Biochemist: This site on bacterial 3-oxoacyl-ACP reductase asks a binder to cover hydrophobic side chains and exposed backbone while accommodating charges of both signs. How does an 88-residue minibinder handle that mixture?

The target sequence is: MTPDTSAHLSKKIILVTGGSSGIGRATALRLAQAGAHVIASGRDEGRLAALARELGGRGECLHGDVAEPAEIARLMSEVTSRHGLLDGLVVNAGLSNAPAIDDLDIARYDRLMDVNVKGAVFTLVHALPLLAEGASVVFVGSVAGRKGQPGDALYAGSKGFIRAFARNLGTSPDLMARRIRVNVVSPGPIETPLTEAAVAVPEIRSYVENMIPMGHWGQADEVAEAIAFLLSSAASFTTGAELTVDGGMAHV

The starting binder is: SEKRVYIIEIEDPVPGGGKRIIVITIKKDDVEIFALQEGLYLQARYNLKGVPNAPDGRVLTHEEKIEAVVDDFLDDFDKQLADERARR

Computed backbone of the complex, before any changes:
Amino acid sequence: MTPDTSAHLSKKIILVTGGSSGIGRATALRLAQAGAHVIASGRDEGRLAALARELGGRGECLHGDVAEPAEIARLMSEVTSRHGLLDGLVVNAGLSNAPAIDDLDIARYDRLMDVNVKGAVFTLVHALPLLAEGASVVFVGSVAGRKGQPGDALYAGSKGFIRAFARNLGTSPDLMARRIRVNVVSPGPIETPLTEAAVAVPEIRSYVENMIPMGHWGQADEVAEAIAFLLSSAASFTTGAELTVDGGMAHV
Amino acid sequence: SEKRVYIIEIEDPVPGGGKRIIVITIKKDDVEIFALQEGLYLQARYNLKGVPNAPDGRVLTHEEKIEAVVDDFLDDFDKQLADERARR
């Protein structure tokens, strides 16, 4: 008789940043379904309230804007107070675009970098004391970190930073001594409520479908599955890796 | 609920130019814009809370912020299209 080894997250405490919508929301729900107690953070009080109700007794939501260093520290203090240690961390909060280079100014630069780079780094830094031995950390990257589009240099650079940062951590002696694994999930194009109208336009749909080898956009749940795998013991020999969930887009 | 969608087709005034298709979706502070013309494709997502104040420090209204991100997007698309046409 073969034991069922799928989705072994029972009794794990997992924090998901950017958890109120999109990939973060899908991830929070998927982890809860796998038996984890999920803490989801974000900025949108209404979306967080809706997610908290949907999680029920399997999780909770906390406000936290990763662009604000004091809010990151407060979030981690609250997590410590309620739960002690984390078994998992999903660093997902991020902005999806940046101005073109010739329209870039310091305020726009700072806004993107405060969220996508500084916010991600200090989410990890403040979480390190709370990570249990054997914890798993997943950073949400993007195919843009490997294969950007014209005009996307700053956003692509921010996601390239995440790839390199996570890879280095995933092999660092200090984290290895604690058996902490660090990996990246890099999504390609994912359908959202904001993309519905564009996907319905035949010319746009055909263009995007030709760009993606599998011929369609992905779903947030498909990314959430990859994240759940990397957080689980099924991925116990995986660290410093990047898993693309992009329908093959990064390699064409 | 509060989602607004604009699907716009524009004939290019340049002789021989292709039709431009623009899709703008707005939900609260989130805006996503797509444009396609002559094989050039551009897609961008904006959060209006990241739009800076006016040069004189005045806080822009929600509609003014939408107009600003749309204008920025279309300026970029126009520049890229002009570059593509120059390469032909």
């Amino acid at each position: 008789m073969t034991p069922d080894t799928s989705a072994h997250l029972s009794k794990k405490i997992i924090l998901v940043t950017g958890g109120s919508s999109g990939i973060g929301r899908a991830t929070a729900l998927r982890l809860a379904q796998a038996g984890a107690h999920v803490i989801a953070s974000g900025r949108d009080e209404g979306r967080l309230a809706a997610l908290a109700r949907e999680l029920g007794g399997r999780g909770e939501c906390l406000h936290g804007d990763v662009a604000e260093p004091a809010e990151i520290a407060r979030l981690m203090s609250e997590v410590t107070s309620r739960h002690g240690l984390l078994d998992g961390l999903v660093v997902n909060a991020g902005l999806s675009n940046a101005p073109a280079i010739d329209d870039l100014d310091i305020a726009r630069y700072d806004r993107l970098m405060d969220v996508n780079v500084k916010g991600a780094v200090f989410t990890l830094v403040h979480a390190l004391p709370l990570l249990a031995e054997g914890a798993s950390v997943v950073f949400v990257g993007s195919v843009a970190g490997r294969k950007g589009q014209p005009g996307d240099a700053l956003y692509a650079g921010s996601k390239g930073f995440i790839r390199a940062f996570a890879r280095n951590l995933g092999t660092s002696p200090d984290l290895m001594a604690r058996r902490i694994r660090v990996n990246v999930v890099s999504p390609g194009p994912i359908e959202t409520p904001l993309t519905e109208a564009a996907v319905a336009v035949p010319e746009i749909r055909s263009y995007v479908e030709n760009m993606i080898p599998m011929g369609h956009w992905g779903q947030a749940d498909e990314v959430a599955e990859a994240i759940a795998f990397l957080l689980s013991s099924a991925a116990s020999f995986t660290t410093g890796a990047e898993l693309t969930v992009d329908g093959g887009m990064a390699h064409v | 609920s509060e989602k607004r969608v604009y699907i716009i087709e524009i004939e290019d005034p340049v002789p021989g130019g292709g039709k431009r298709i623009i899709v703008i979706t707005i939900k609260k502070d989130d805006v996503e814009i797509f444009a396609l013309q002559e094989g050039l494709y551009l897609q961008a997502r904006y959060n209006l809370k990241g739009v800076p104040n006016a040069p004189d420090g005045r806080v822009l209204t929600h509609e003014e912020k939408i107009e600003a991100v749309v204008d920025d997007f279309l300026d970029d698309f126009d520049k890229q299209l002009a570059d593509e046409r120059a390469r032909r």

Structural biologist: All structures and binding effects here are predictions, and none of these binders has been made or assayed. The starting binder lays its strands across the target's L194, A197, A198, I204 and Y207, while its helix offers charged side chains to the target's D102 and R108. Each design is compared with the current lead, initially this starting binder.

Biochemist: What does G50Y do in a binder loop?

Structural biologist: Predicted affinity increases. Glycine only grazes the target's R111, whereas tyrosine lies against R43, A67, L95, R111 and V115 and hydrogen-bonds to D65. The ring probably helps by covering surface that glycine cannot reach. This design becomes the current lead.

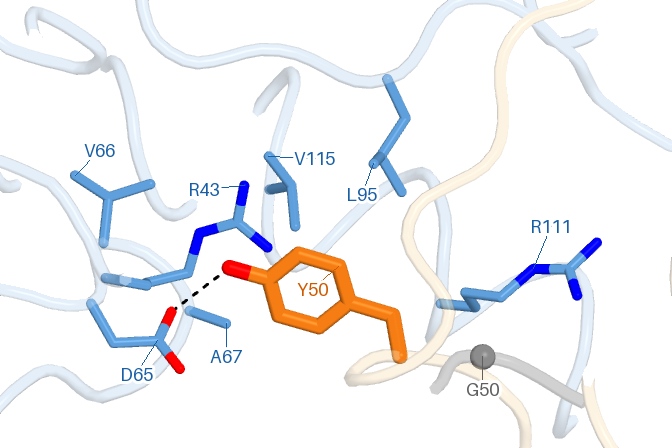
G50Y near target R43, D65, L95 and R111, with the old side chain gray, the new one orange and target residues blue. In every panel, a dashed line is a polar contact in that particular model; the discussion ignores those that don't recur across predictions.

Biochemist: And E67Q, in the binder's helix?

Structural biologist: Predicted binding is unchanged. Neither glutamate nor glutamine makes a lasting contact with the target, so the charge seems to matter little here. E67 stays.

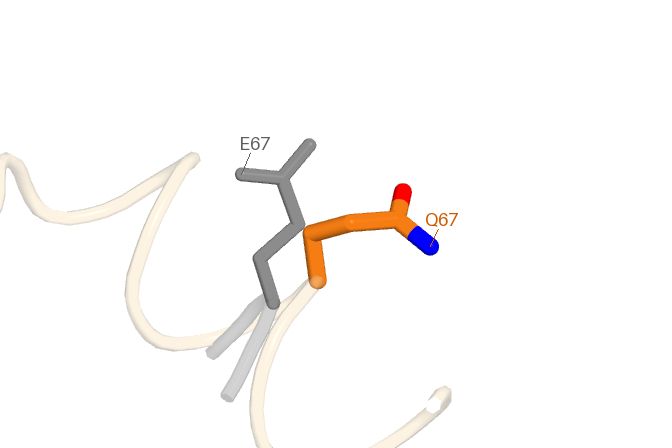
E67Q, with no target residue near enough to be drawn.

Biochemist: What about K27I+Y41L, on the second and fourth strands?

Structural biologist: The pair is predicted to strengthen binding. Isoleucine keeps the backbone hydrogen bond to target R47 and adds nonpolar contact with P193 and L194. At binder position 41, tyrosine rests on target Y207, while leucine reaches I204 too. Both suit hydrophobic surface, but neither can be credited alone. Both are carried forward.

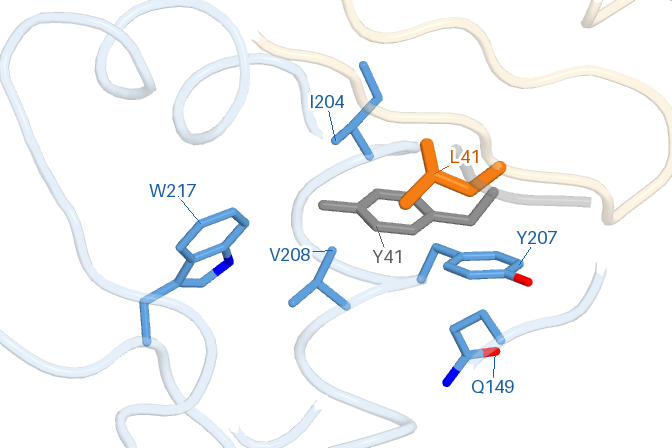
Y41L beside target I204, Y207, V208 and W217.

Biochemist: How does Y50D fare, back in the loop?

Structural biologist: It performs about as well in silico as the current lead. Aspartate gives up the ring's contacts and the hydrogen bond to target D65, but forms salt bridges with R43 and R111. This patch apparently accepts either aromatic coverage or charge pairing. Y50 is retained.

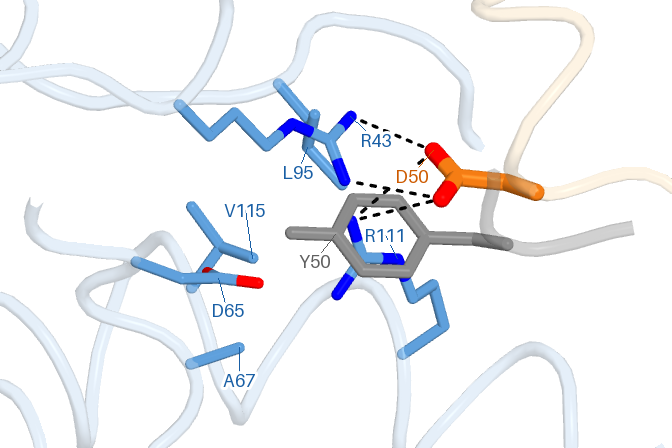
Y50D among target R43, D65, L95 and R111.

Biochemist: And its neighbour, with K49R?

Structural biologist: Predicted affinity holds level. Lysine has no regular partner in the current lead, and arginine gains a salt bridge to target D65. An exposed ion pair may barely repay the cost of shedding water. The substitution is not kept.

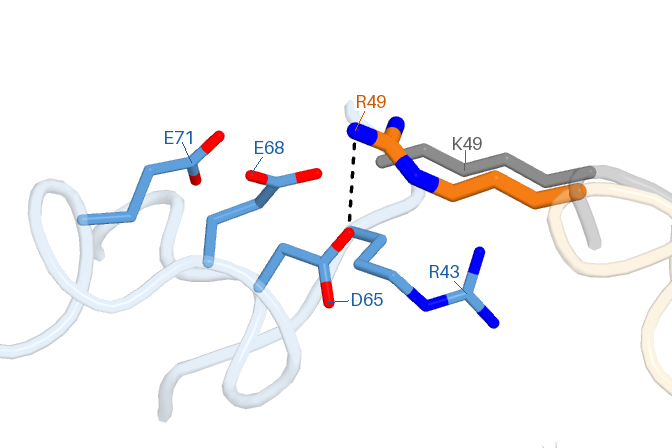
K49R near target R43, D65, E68 and E71.

Biochemist: What follows from reversing a helix charge with K79E?

Structural biologist: It is predicted to destabilize the complex. Lysine forms a salt bridge with target D103, whereas glutamate puts a negative charge beside both D102 and D103. Trading attraction for repulsion is the likely cause, and K79 remains.

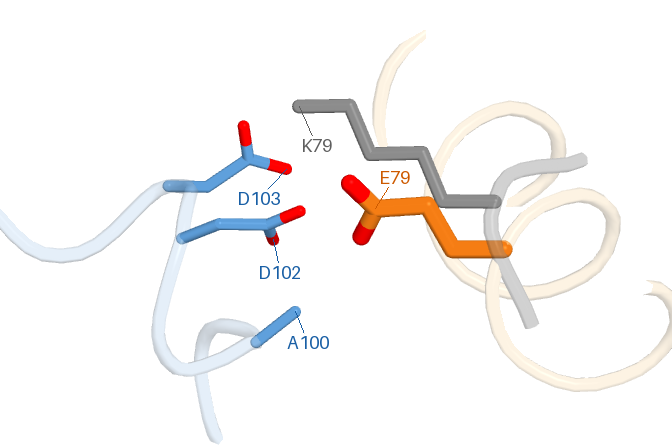
K79E facing target A100, D102 and D103.

Biochemist: What does L40E do on the fourth strand?

Structural biologist: It leaves predicted binding about the same. Either side chain merely brushes target Y207, so there is probably little hydrophobic contact to lose. The current lead keeps L40.

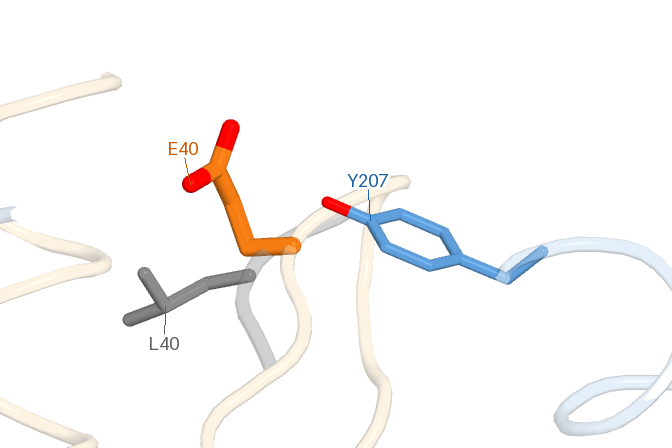
L40E beside target Y207.

Biochemist: And K3Y, on the first strand?

Structural biologist: Predicted affinity decreases sharply. Lysine hydrogen-bonds to the backbone of target P193 and pairs with E196. Tyrosine is bulky and cannot supply that positive charge, which may explain the loss, but the variant has no reliable modelled placement from which to read contacts. K3 stays.

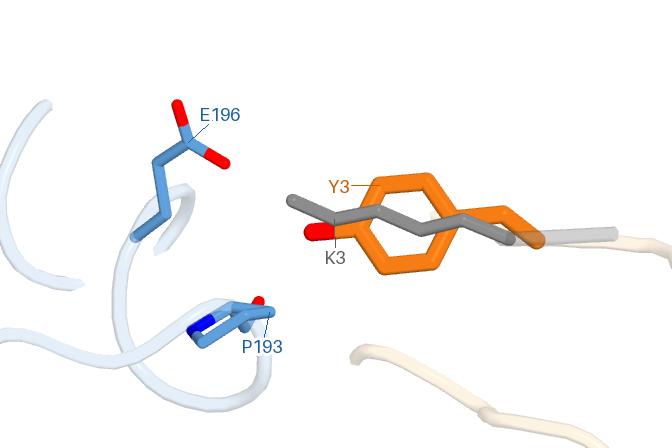
K3Y overlaid on the earlier design's pose, near target P193 and E196.

Biochemist: How about D72E in the helix?

Structural biologist: This design outperforms the current lead in silico and replaces it. Aspartate at this stage scarcely reaches target R108, while glutamate lies against it and forms salt bridges with both R108 and R111. For an acid at this position, the extra methylene plausibly gives a better reach, though that need not mean an acid is required.

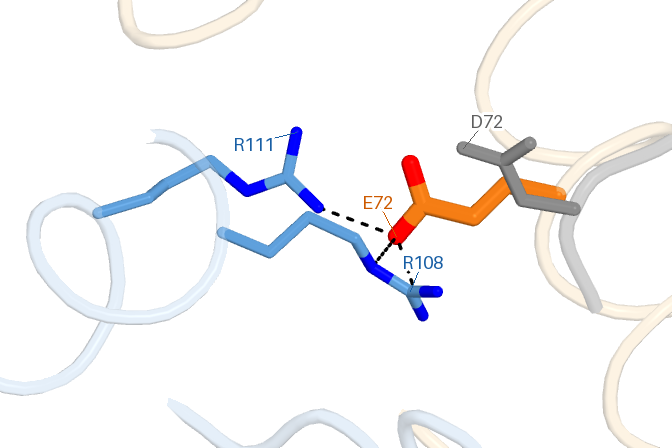
D72E facing target R108 and R111.

Biochemist: What happens with R45S on the fourth strand?

Structural biologist: Predicted binding is unchanged. Arginine touches target L194 and uses its backbone to hydrogen-bond with S96. Serine loses the L194 contact but still bonds to S96, now through its hydroxyl as well. The backbone may matter more than the side chain here. R45 remains.

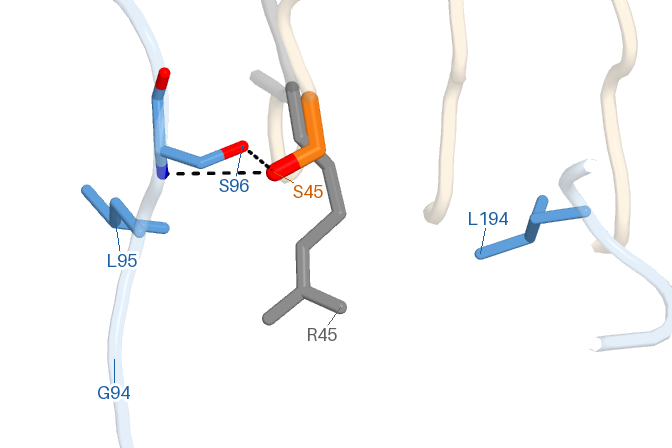
R45S near target G94, L95, S96 and L194.

Biochemist: And V23L+K28Q, in the second strand and the following loop?

Structural biologist: Together they are predicted to weaken binding greatly. Valine sits on target A197 and A198, and leucine extends to I204, while binder I21 loses target V201 and binder F34 loses target T195. Glutamine exchanges lysine's salt bridge to target D44 for a hydrogen bond to R47. Crowding by leucine, the lost bridge or both could be responsible. Neither substitution is kept.

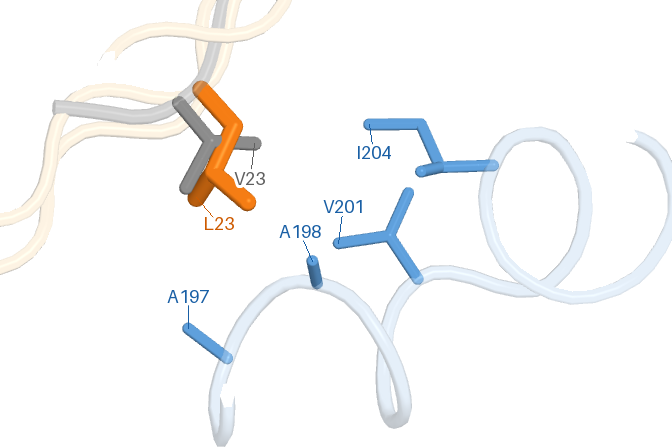
V23L against target A197, A198, V201 and I204.

Biochemist: What about K49A+D83R, in a loop and the helix?

Structural biologist: Predicted binding is improved. Lysine, which in the current lead hydrogen-bonds to the backbone of target R43, gives way to an alanine that hardly meets it. Binder D83 has no consistent partner, but arginine forms a salt bridge with target D102. That pairing is a plausible source of the gain, although the substitutions are not separated. Both enter the current lead.

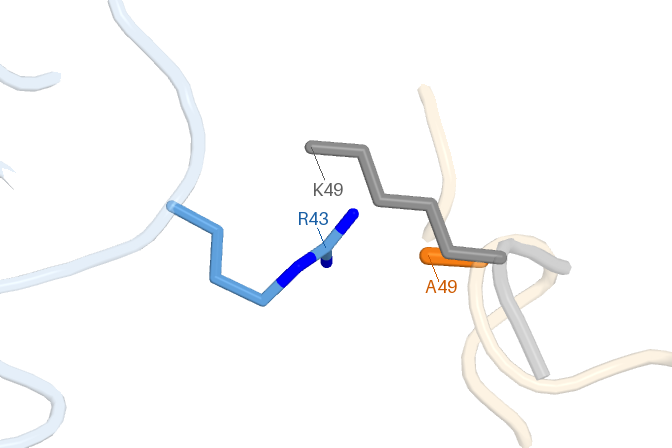
K49A beside target R43.

Biochemist: How does K28E+R45F compare?

Structural biologist: Predicted affinity stays about level. Glutamate replaces the salt bridge to target D44 with a like charge nearby. Phenylalanine preserves the backbone bonds to target S96 and the L194 contact, and adds G94 and L95. A loss and a gain may cancel, or both may be small. The current lead stands.

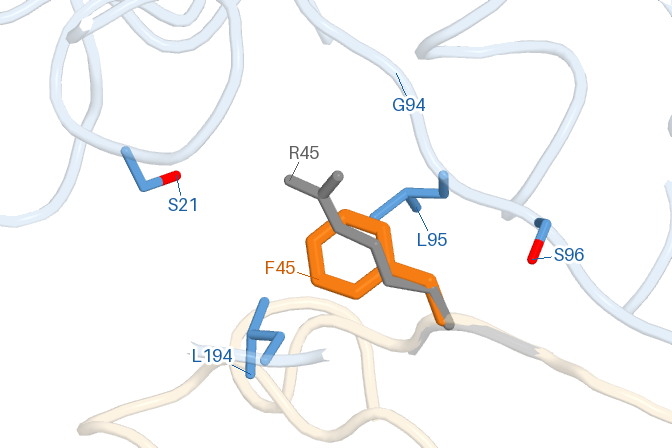
R45F among target G94, L95, S96 and L194.

Biochemist: And K28H+E72T?

Structural biologist: There is no appreciable change in predicted binding. Histidine stays against target D44 and R47, with a hydrogen bond to D44 replacing the salt bridge. Threonine only skims target R108, losing glutamate's bridges to R108 and R111. The contacts do not explain why this costs so little. K28 and E72 stay.

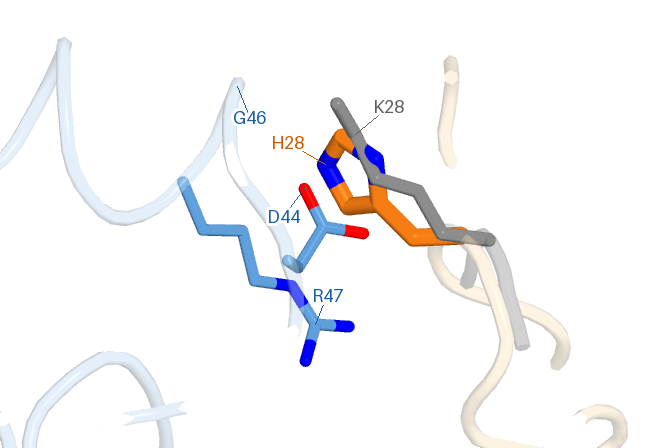
K28H near target D44, G46 and R47.

Biochemist: What does R45S do in this background?

Structural biologist: Again it matches the current lead in silico. Serine keeps the backbone pairing with target S96 and trades the L194 contact for a side-chain hydrogen bond to S96. Arginine, serine and phenylalanine all bond there through their backbone, which may explain the tolerance. R45 is retained.

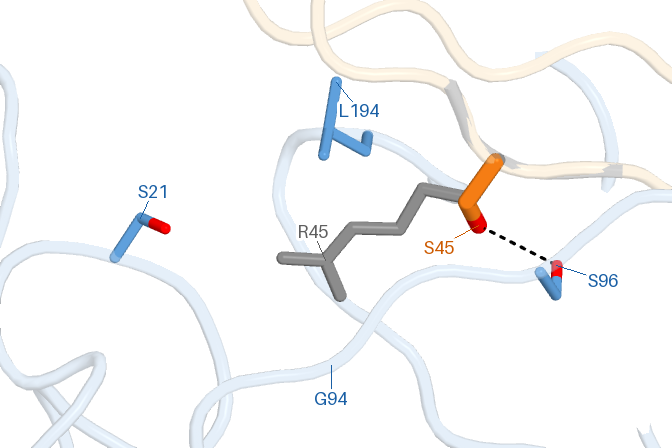
R45S beside target S21, G94, S96 and L194.

Biochemist: What about E32H+G39M, in the third strand and a loop?

Structural biologist: The pair is predicted neither to stabilize nor to destabilize the complex. Histidine rests on target L194 as glutamate does, and methionine keeps glycine's backbone hydrogen bond to target Y207. Neither contact seems to need the original residue, and neither substitution is adopted.

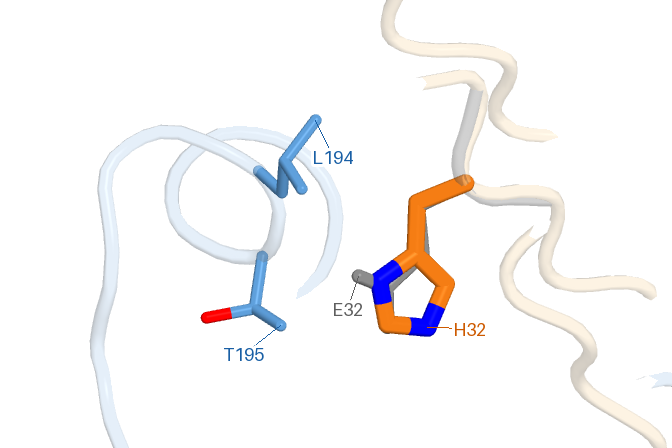
E32H near target L194 and T195.

Biochemist: And F34H+L42V, on the third and fourth strands?

Structural biologist: Predicted binding is essentially unchanged. Histidine retains phenylalanine's contacts with target A198 and I204 but loses T195 and W217, and the shorter valine no longer reaches A98. The reduced contact does not account for the level result. F34 and L42 remain.

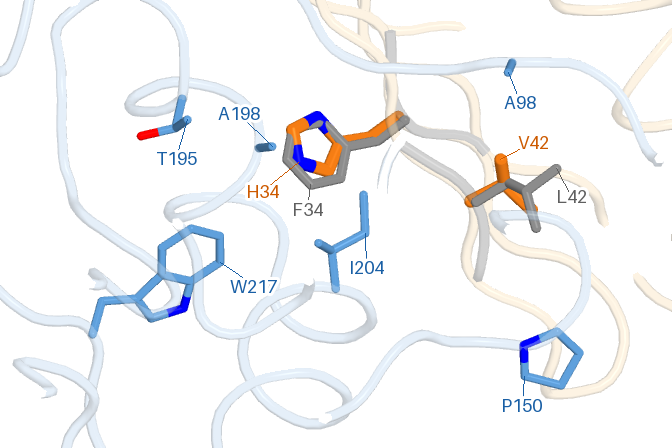
F34H+L42V with target A98, T195, A198, I204 and W217.

Biochemist: How does K19H+A44G fare, on the second and fourth strands?

Structural biologist: It underperforms in silico by a wide margin. In the current lead, K19 pairs with target E203 and A44 rests against target N97. The variant cannot be placed on the target with confidence. Mostly neutral histidine could forfeit the salt bridge, and glycine could loosen the strand, but their effects cannot be told apart. Neither is kept.

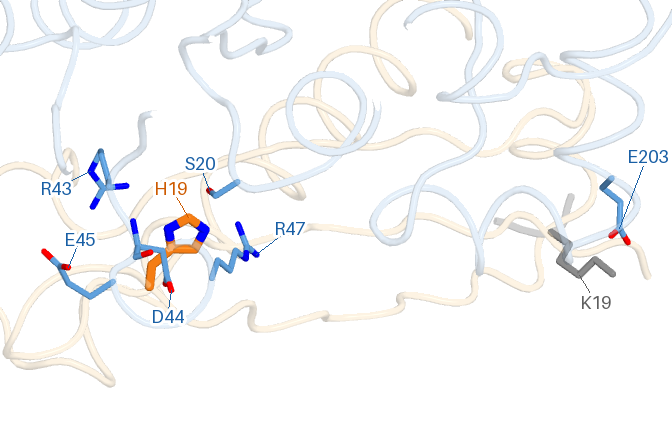
K19H overlaid on the earlier design's pose, with target R43, D44, R47 and E203.

Biochemist: Which design is best overall?

Structural biologist: The one carrying K27I+Y41L+K49A+G50Y+D72E+D83R. Its predicted binding is far better than that of the starting binder, and its interface is modelled with confidence.

Its sequence is: SEKRVYIIEIEDPVPGGGKRIIVITIIKDDVEIFALQEGLLLQARYNLAYVPNAPDGRVLTHEEKIEAVVDEFLDDFDKQLARERARR

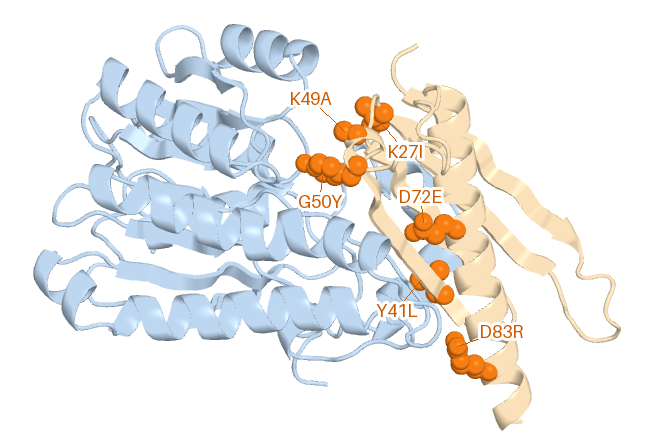
The whole final complex, with the target pale blue, the binder pale orange and side chains that differ from the start as orange spheres.

Biochemist: So what does this target want from a binder?

Structural biologist: The predictions favor a nonpolar strand face over the target's P193, L194, A197, A198, I204 and Y207, supplied by binder V23, L36 and the jointly introduced I27 and L41. Binder position 45 bonds to target S96 through its backbone and accepts varied side chains. Position 50 does better with tyrosine or aspartate than with glycine.

Around that face, they favor complementary charges. Binder K3 meets target E196, K19 meets target E203, and K79 and R83 meet the target's D103 and D102. Opposite target R108 and R111, glutamate is preferred to aspartate at binder position 72, although threonine is tolerated alongside K28H.

They argue against tyrosine at binder position 3, an acid at 79, and the combinations V23L+K28Q and K19H+A44G. Since position 28 accepts other replacements in paired designs, enlarging V23 is the more suspect half of its pair, so a compact hydrophobic side chain looks safest over the target's A197 and A198.